Client: A lone arginine stands among glutamates on a helical face of my target, a YbaB/EbfC DNA-binding family protein from Nocardia.

Target: MPTDETDQQLDRFEDRLEQIARLKAERTQLTGTGTAERRRVTVTVNADGIAIDIKFSTDITDLDYDEIATAITEASRKAVTDVADKTTALFAPIAVDPSKRAGVGEALQGIAELGQQLR

Starting nanobody: QVQLVESGGGLVQAGGSLRLSCAVSGRTFSIDSVGWFRQAPGKEREFVATILVALDIPLYADSVKGRFTISRDTAKNMVFLQMNSLKIEDTALYYCAVKTPTGGSGIRRASAYDYWGQGTQVTVSS

Co-folded model of the target and the binder:
Amino acid sequence: MPTDETDQQLDRFEDRLEQIARLKAERTQLTGTGTAERRRVTVTVNADGIAIDIKFSTDITDLDYDEIATAITEASRKAVTDVADKTTALFAPIAVDPSKRAGVGEALQGIAELGQQLR
Amino acid sequence: QVQLVESGGGLVQAGGSLRLSCAVSGRTFSIDSVGWFRQAPGKEREFVATILVALDIPLYADSVKGRFTISRDTAKNMVFLQMNSLKIEDTALYYCAVKTPTGGSGIRRASAYDYWGQGTQVTVSS
Repeated sequence: MPTDETDQQLDRFEDRLEQIARLKAERTQLTGTGTAERRRVTVTVNADGIAIDIKFSTDITDLDYDEIATAITEASRKAVTDVADKTTALFAPIAVDPSKRAGVGEALQGIAELGQQLR
Repeated sequence: QVQLVESGGGLVQAGGSLRLSCAVSGRTFSIDSVGWFRQAPGKEREFVATILVALDIPLYADSVKGRFTISRDTAKNMVFLQMNSLKIEDTALYYCAVKTPTGGSGIRRASAYDYWGQGTQVTVSS
């Protein structure tokens, strides 16, 4: 004897689980980019912040090695910020407070809380 | 292009166990879930179990909870259905199915699943 209300709550819960699973899968495809030294250095990172590409413009030769190293570091920080921002935007439709949530962990916490409510 | 190949079906006495396997190949896309459906003669295809791939969360039909376990081997692109305490009512053709992002809504609905195997027969005798 499940009630119509209980069945509807379980359906909404499972729909939310499916949505979160899809968003987690989409997150793995996100990349971020950052530049430094007037775009002489461009760094691309994956969703975990791991650099997957570094490109130099032809006028990179204006920089010495210390300047190049600093530029890579700066471009990398910007790339990580870019992918973090994209991740936040991706999960925004399901976040309780998008400014305070940054990904799958917070989304799973919300599911756990919802599952408790369905008891 | 996706191919699904089920195996592990057969004849078993009531109370016995079987393990079904589904090999998933030819992937060029994201998979939302991989699941099992079954169809007994004269009946409509019914949901058995599915696993949400990204969350690794299994979901079961009420009729099989506690008896069946769905699992994955991600390195081999395999999904398994461990079936314990089998009943005569479990006799059916068991299908492996994949739901992709372009599939329909509802993880328990057969119509939401985009790709299907040919099925493997499970027969439970008294």

Consultant: That is target Arg22, flanked by Glu18 and Glu26. All structures and binding outcomes here are computed, not measured. Substitutions are in the nanobody, numbered sequentially rather than by an antibody scheme. Each mutant is compared with the reference, the best design so far.

Client: Before I order L52F+K99S+I107L, does it hurt binding?

Consultant: Yes, predicted binding suffers, and no reliable pose emerges. Originally, Leu52 in CDR2 rests against target Leu17, while Lys99 and Ile107 in CDR3 meet target Glu18. Serine cannot keep lysine's salt bridge, which may contribute.

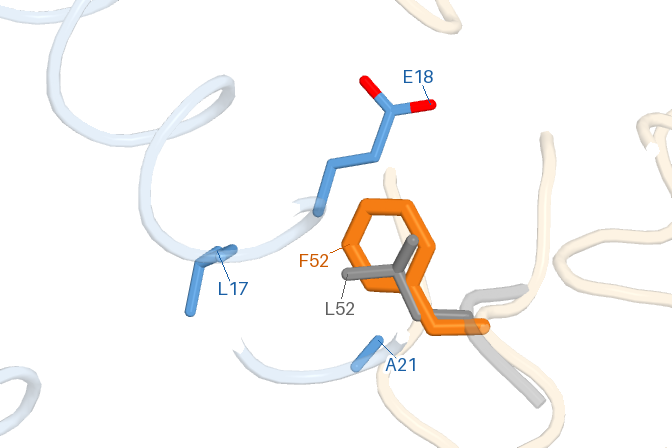
L52F on the earlier pose near Leu17, Glu18 and Ala21, with the old side chain gray, the new orange and target residues blue. Each close-up shows one of several predicted models, with close polar atoms joined by dashes; the text follows the consensus of the predictions, so the two can differ.

Client: Is the interaction likely to be reinforced by D32W+T100W+I107Y?

Consultant: No, likely undermined, with no dependable pose. Asp32 in CDR1 gives up its salt bridge to target Arg22, and Thr100 has no steady contact to lose. So many large rings may be hard to accommodate.

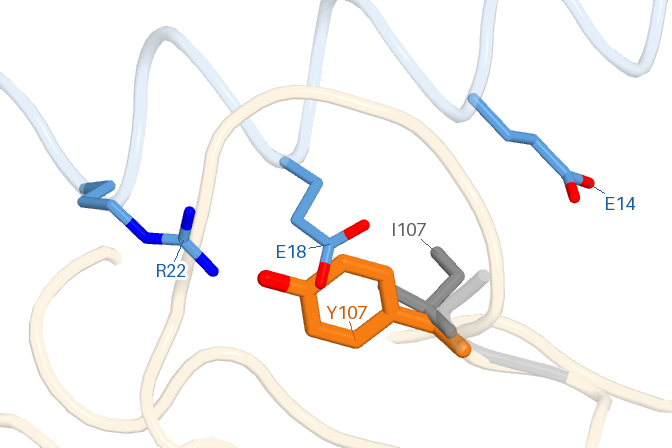
I107Y on the earlier pose near target Glu14, Glu18 and Arg22.

Client: Which direction does binding move with S30P+A54T?

Consultant: Downward, in the prediction. Ser30 has no lasting contact, while Ala54 in CDR2 nestles against target Ala21 and Lys24. The mutant's placement is uncertain, so contacts cannot explain the drop.

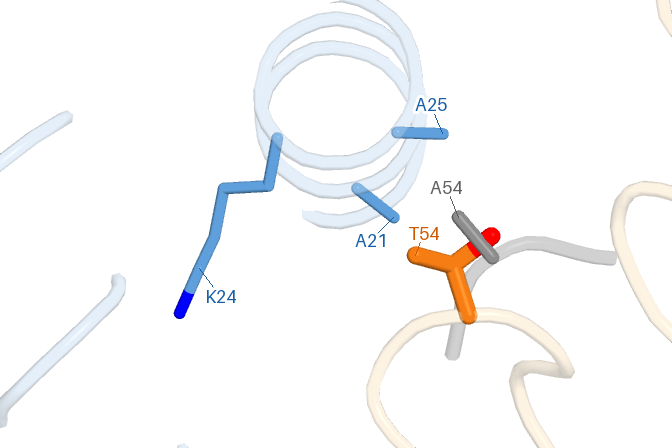
A54T beside target Ala21, Lys24 and Ala25.

Client: Does D32E+L52R+L59G weaken the interaction?

Consultant: Yes, it is predicted to, leaving no trustworthy pose. Arginine puts a charge where Leu52 meets the greasy target Leu17, and glycine removes the side chain lying against target Glu14. Either could be costly.

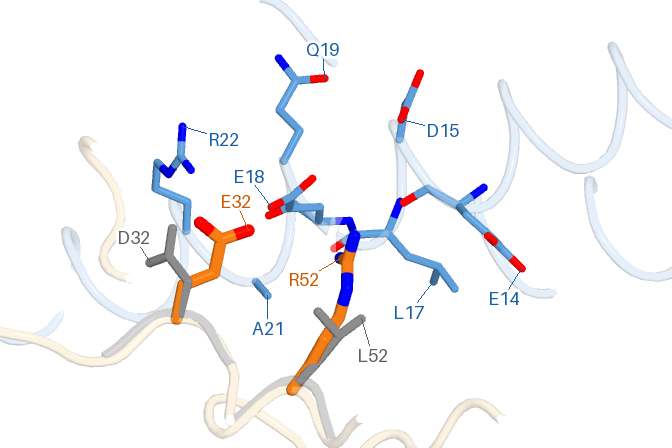
L52R and D32E on the earlier pose near target Leu17, Glu18 and Arg22.

Client: Is K99E+T100E+R108H an upgrade over the reference?

Consultant: No, a predicted sideways move, in a different pose. The salt bridges from Lys99 to target Glu18 and from Arg108 to target Glu14 go. Instead, Glu99 pairs with target Lys24 and His108 leans on target Phe13 and Leu17, perhaps compensating. Position 100 stays uninvolved.

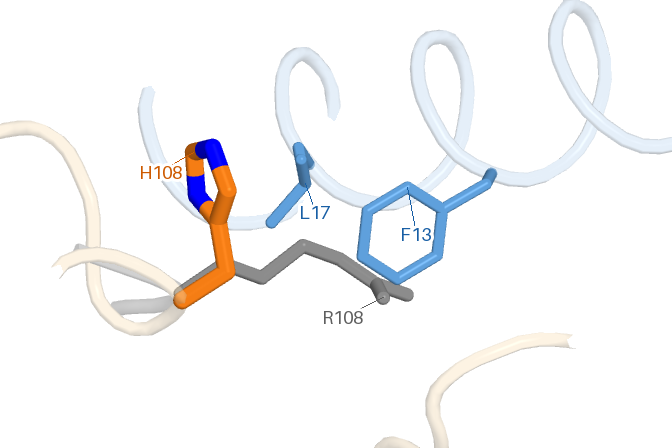
R108H near target Phe13 and Leu17, with the old binder laid onto the new pose.

Client: Would ordering A54G+I57P cost me binding?

Consultant: Yes, predicted binding suffers, and the pose is unresolved. Glycine removes the methyl facing target Ala21 and Lys24, and proline replaces an isoleucine grazing target Leu17. Both could alter CDR2's backbone shape.

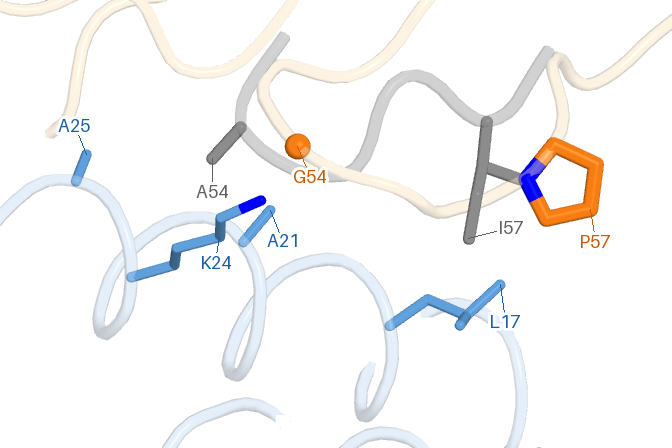
A54G and I57P on the earlier pose near target Leu17, Ala21 and Lys24.

Client: Is D32E+I107Y likely to reinforce the interaction?

Consultant: No, likely to undermine it, again without a credible pose. Glutamate keeps a negative charge near target Glu18, and tyrosine may be too bulky where Ile107 meets that same residue.

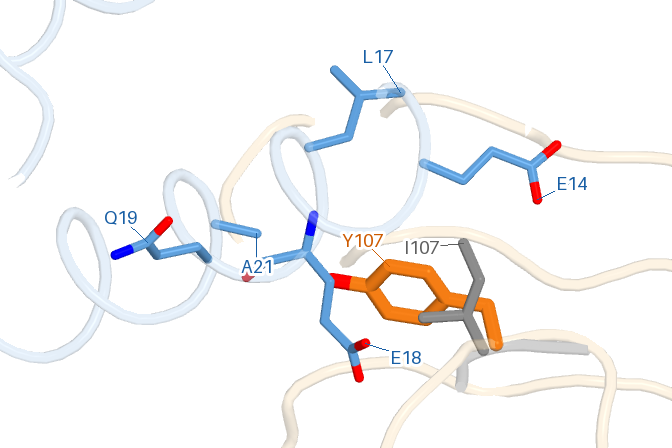
I107Y on the earlier pose near target Glu14, Leu17 and Glu18.

Client: Which way does binding move with D32Y+A54T?

Consultant: Sharply upward in the prediction, making this the reference. Asp32 pairs with target Arg22 but sits close to the like-charged Glu18. Tyr32 instead hydrogen-bonds to Glu18 and lies across Glu18, Ala21 and Arg22. Thr54 keeps the backbone hydrogen bond to target Lys24, adds a hydrogen bond to Ala21's backbone and reaches Ala25. In CDR3, Pro101 now meets target Arg22 and Glu26, and Gly106's backbone bonds to Glu18.

Trading repulsion for a neutral ring with a hydroxyl plausibly helps. A54T fares worse alongside S30P, so its value may depend on its partners; neither substitution is isolated.

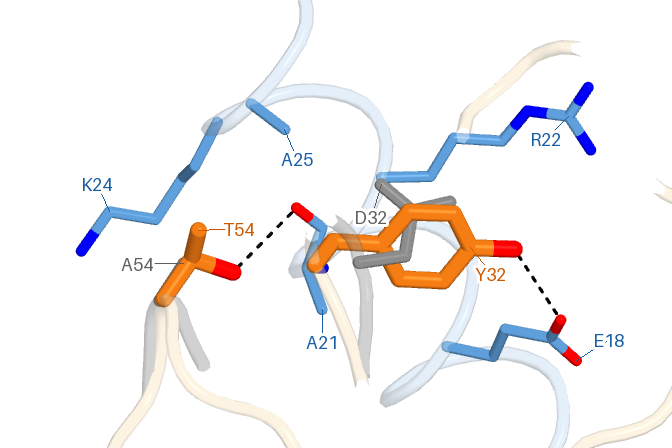
A54T and D32Y near target Glu18, Ala21, Arg22 and Lys24, with the old binder laid onto the new pose.

Client: Does I31N+I107L weaken the interaction?

Consultant: Yes, severely, by prediction. Ile31 only brushes target Ala25, whereas Asn31 presses against Ala21 and Arg22. Leu107 retains contact with target Glu14 and Glu18, but the pose shifts and Tyr32 loses Glu18 and Ala21. New CDR3 hydrogen bonds to target Asp15 apparently cannot compensate.

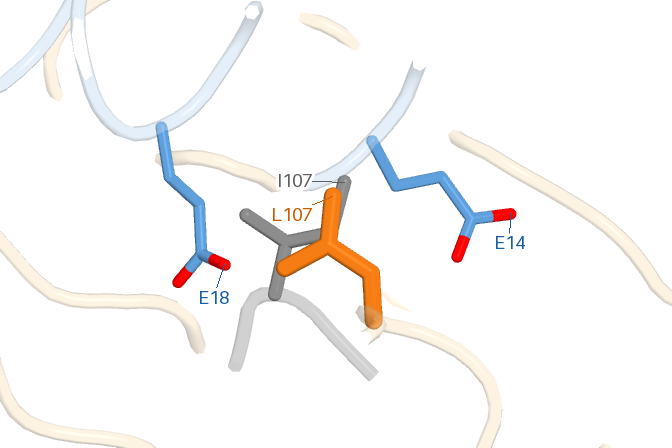
I107L beside target Glu14 and Glu18.

Client: Is S105P+I107V an upgrade?

Consultant: No, a large predicted downgrade. Proline loses Ser105's faint contact with target Glu18, while Val107 still meets Glu14 and Glu18. The likelier trouble is a shifted pose, in which Tyr32 leaves target Glu18 and Ala21 and bonds to Glu26.

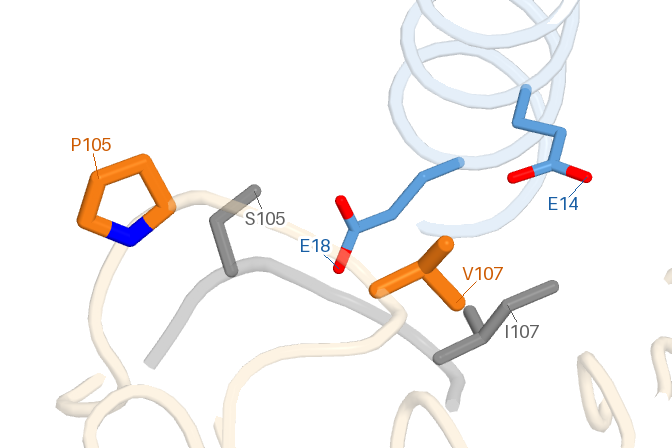
I107V and S105P near target Glu14 and Glu18.

Client: Before S30P+L55I+G104E goes on the order sheet, does it hurt binding?

Consultant: No, it is predicted to help, and becomes the reference. Ser30 only skims target Ala25, while Pro30 sits against Ala25 and Gln29, and may stiffen CDR1. Ile55 keeps Leu55's contacts with target Leu17 and Ala21 but drops Ile20. Glu104 lightly touches target Glu18 and Arg22, and Pro101 stops packing against Arg22. Proline's added contact is a plausible contributor, though the three are not separated.

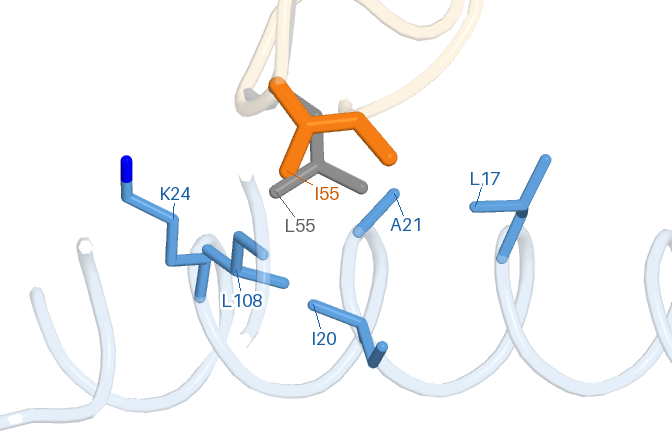
L55I near target Leu17, Ile20 and Ala21.

Client: Is the interaction likely to be reinforced by F29S+P101L+S105P?

Consultant: No, likely left as is. Binder position 29 makes no steady contact either way. Leu101 keeps the backbone bond to target Arg22 and the contacts with Ala25 and Glu26, and adds packing against Arg22. That may offset losing the hydrogen bond Ser105 makes to Arg22 in this reference.

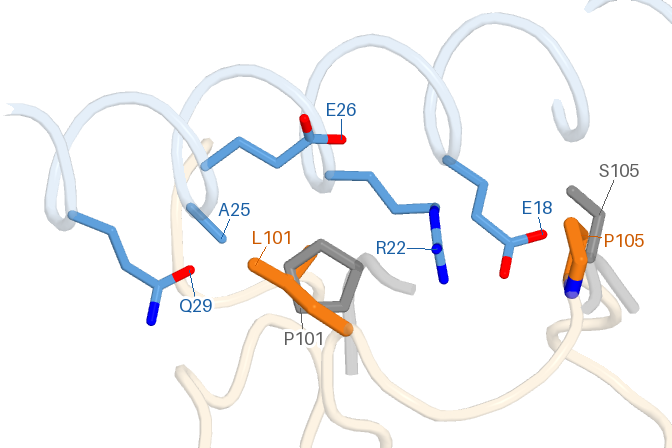
P101L and S105P near target Glu18, Arg22, Ala25 and Glu26.

Client: Where does binding move with S105P+I107V on this reference?

Consultant: Nowhere; the prediction stays flat. Ser105's bond to target Arg22 goes, Val107 keeps target Glu14 and Glu18, and Leu52 gains contact with Glu18. This time Tyr32 holds its contacts, suggesting that the pair's cost depends on the surrounding sequence.

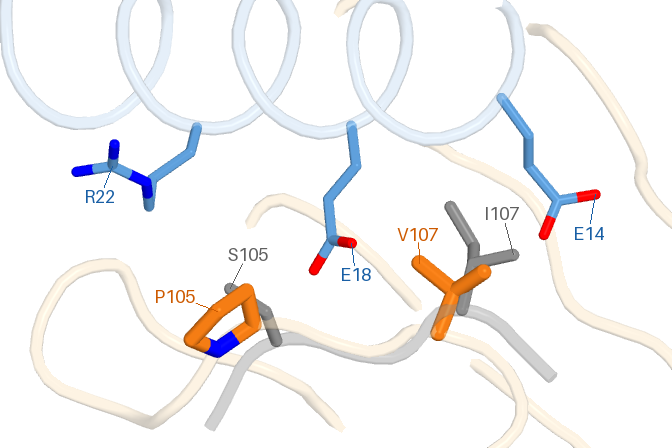
I107V and S105P near target Glu14, Glu18 and Arg22.

Client: Does Y32D+T54E weaken the interaction?

Consultant: Yes, greatly, in the prediction, and no convincing pose remains. Aspartate removes the ring and hydroxyl that engage target Glu18 and Arg22, returning a negative charge near Glu18. Glutamate is probably too long and charged for Thr54's close fit against target Ala21 and Ala25.

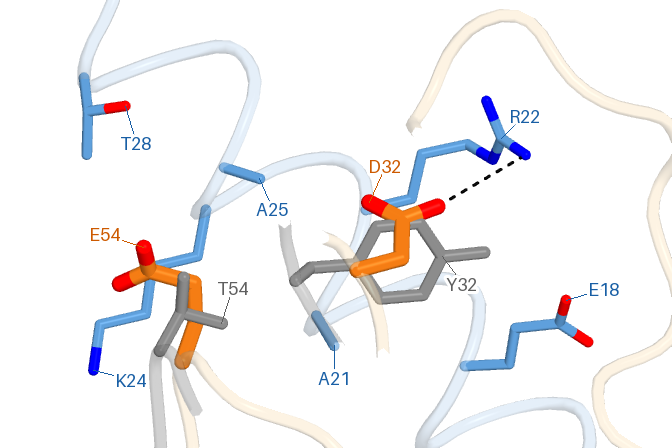
T54E and Y32D near target Glu18, Ala21, Arg22 and Ala25.

Client: Is P101L+T102S+I107V an upgrade over the reference?

Consultant: No, a predicted sideways move. Leu101 again adds packing against target Arg22, while Ser102 loses threonine's glancing contact there. Val107 keeps target Glu18 but lets go of Glu14, and Leu52 picks up Glu18. These small changes seem to cancel.

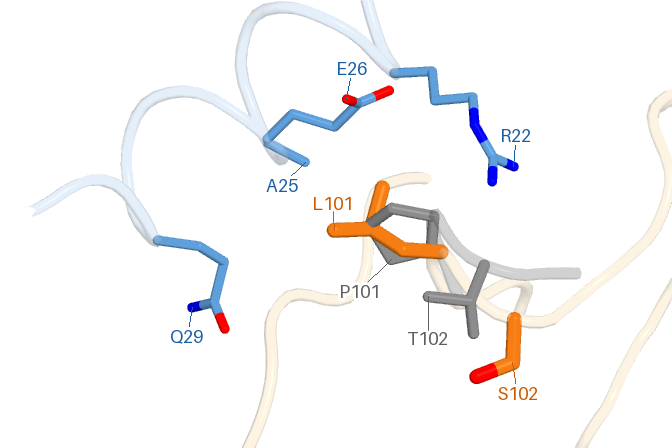
P101L and T102S near target Arg22, Ala25 and Glu26.

Client: Before I order P30Q+T54W, does it hurt binding?

Consultant: Yes, predicted binding suffers badly, with no reliable pose. Glutamine gives up the proline ring against target Ala25 and Gln29. Tryptophan cannot make threonine's hydroxyl bond to target Ala21's backbone, and probably overcrowds that spot.

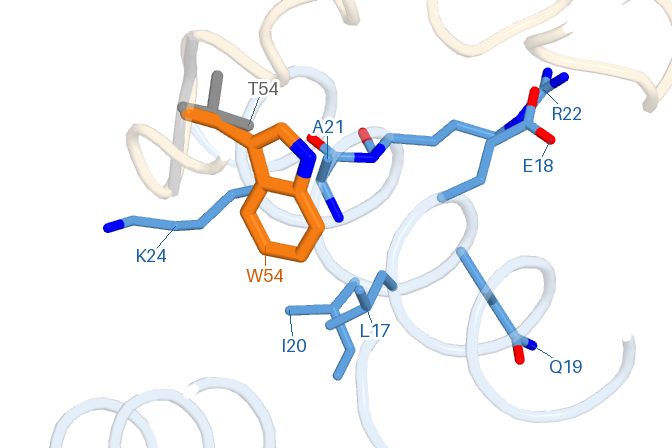
T54W on the earlier pose near target Ile20, Ala21 and Lys24.

Client: Which design comes out best?

Consultant: The one carrying S30P+D32Y+A54T+L55I+G104E. Its predicted binding is far better than the start's, with moderate confidence in the interface.

Final nanobody: QVQLVESGGGLVQAGGSLRLSCAVSGRTFPIYSVGWFRQAPGKEREFVATILVTIDIPLYADSVKGRFTISRDTAKNMVFLQMNSLKIEDTALYYCAVKTPTGESGIRRASAYDYWGQGTQVTVSS

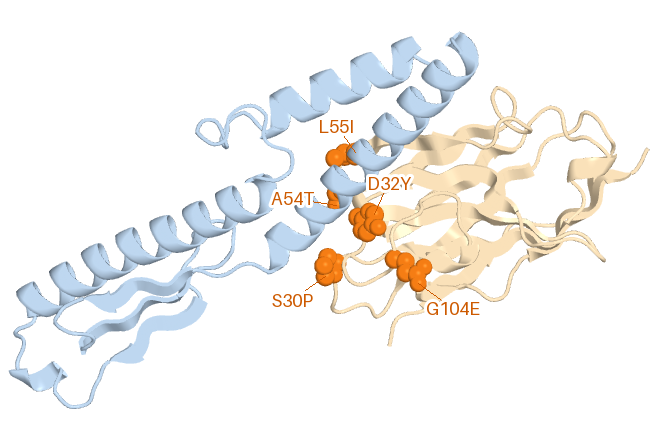
The final complex, with the target pale blue, the binder pale orange and side chains differing from the start as orange spheres.

Client: So what does this target want from a binder?

Consultant: The predictions favor Tyr32 lying across target Ala21 and hydrogen-bonding to both Glu18 and Arg22, with a small hydroxyl-bearing Thr54 against Ala21 and Ala25, and Pro30 at Ala25 and Gln29. Aliphatic side chains at binder positions 52, 55 and 57 cover target Leu17. Lys99 and Arg108 supply positive partners for target Glu18 and Glu14, while Leu59 and Ile107 pack alongside and CDR3's backbone bonds to Glu18 and Arg22.

In the final background, leucine at 101, proline at 105 and valine at 107 appear tolerated. The predictions disfavor mutants with an acid at 32, bulk or charge at 52 or 54, or tyrosine at 107, and those that pull Tyr32 away from target Glu18. Every mutant combines substitutions, so these individual preferences remain inferences.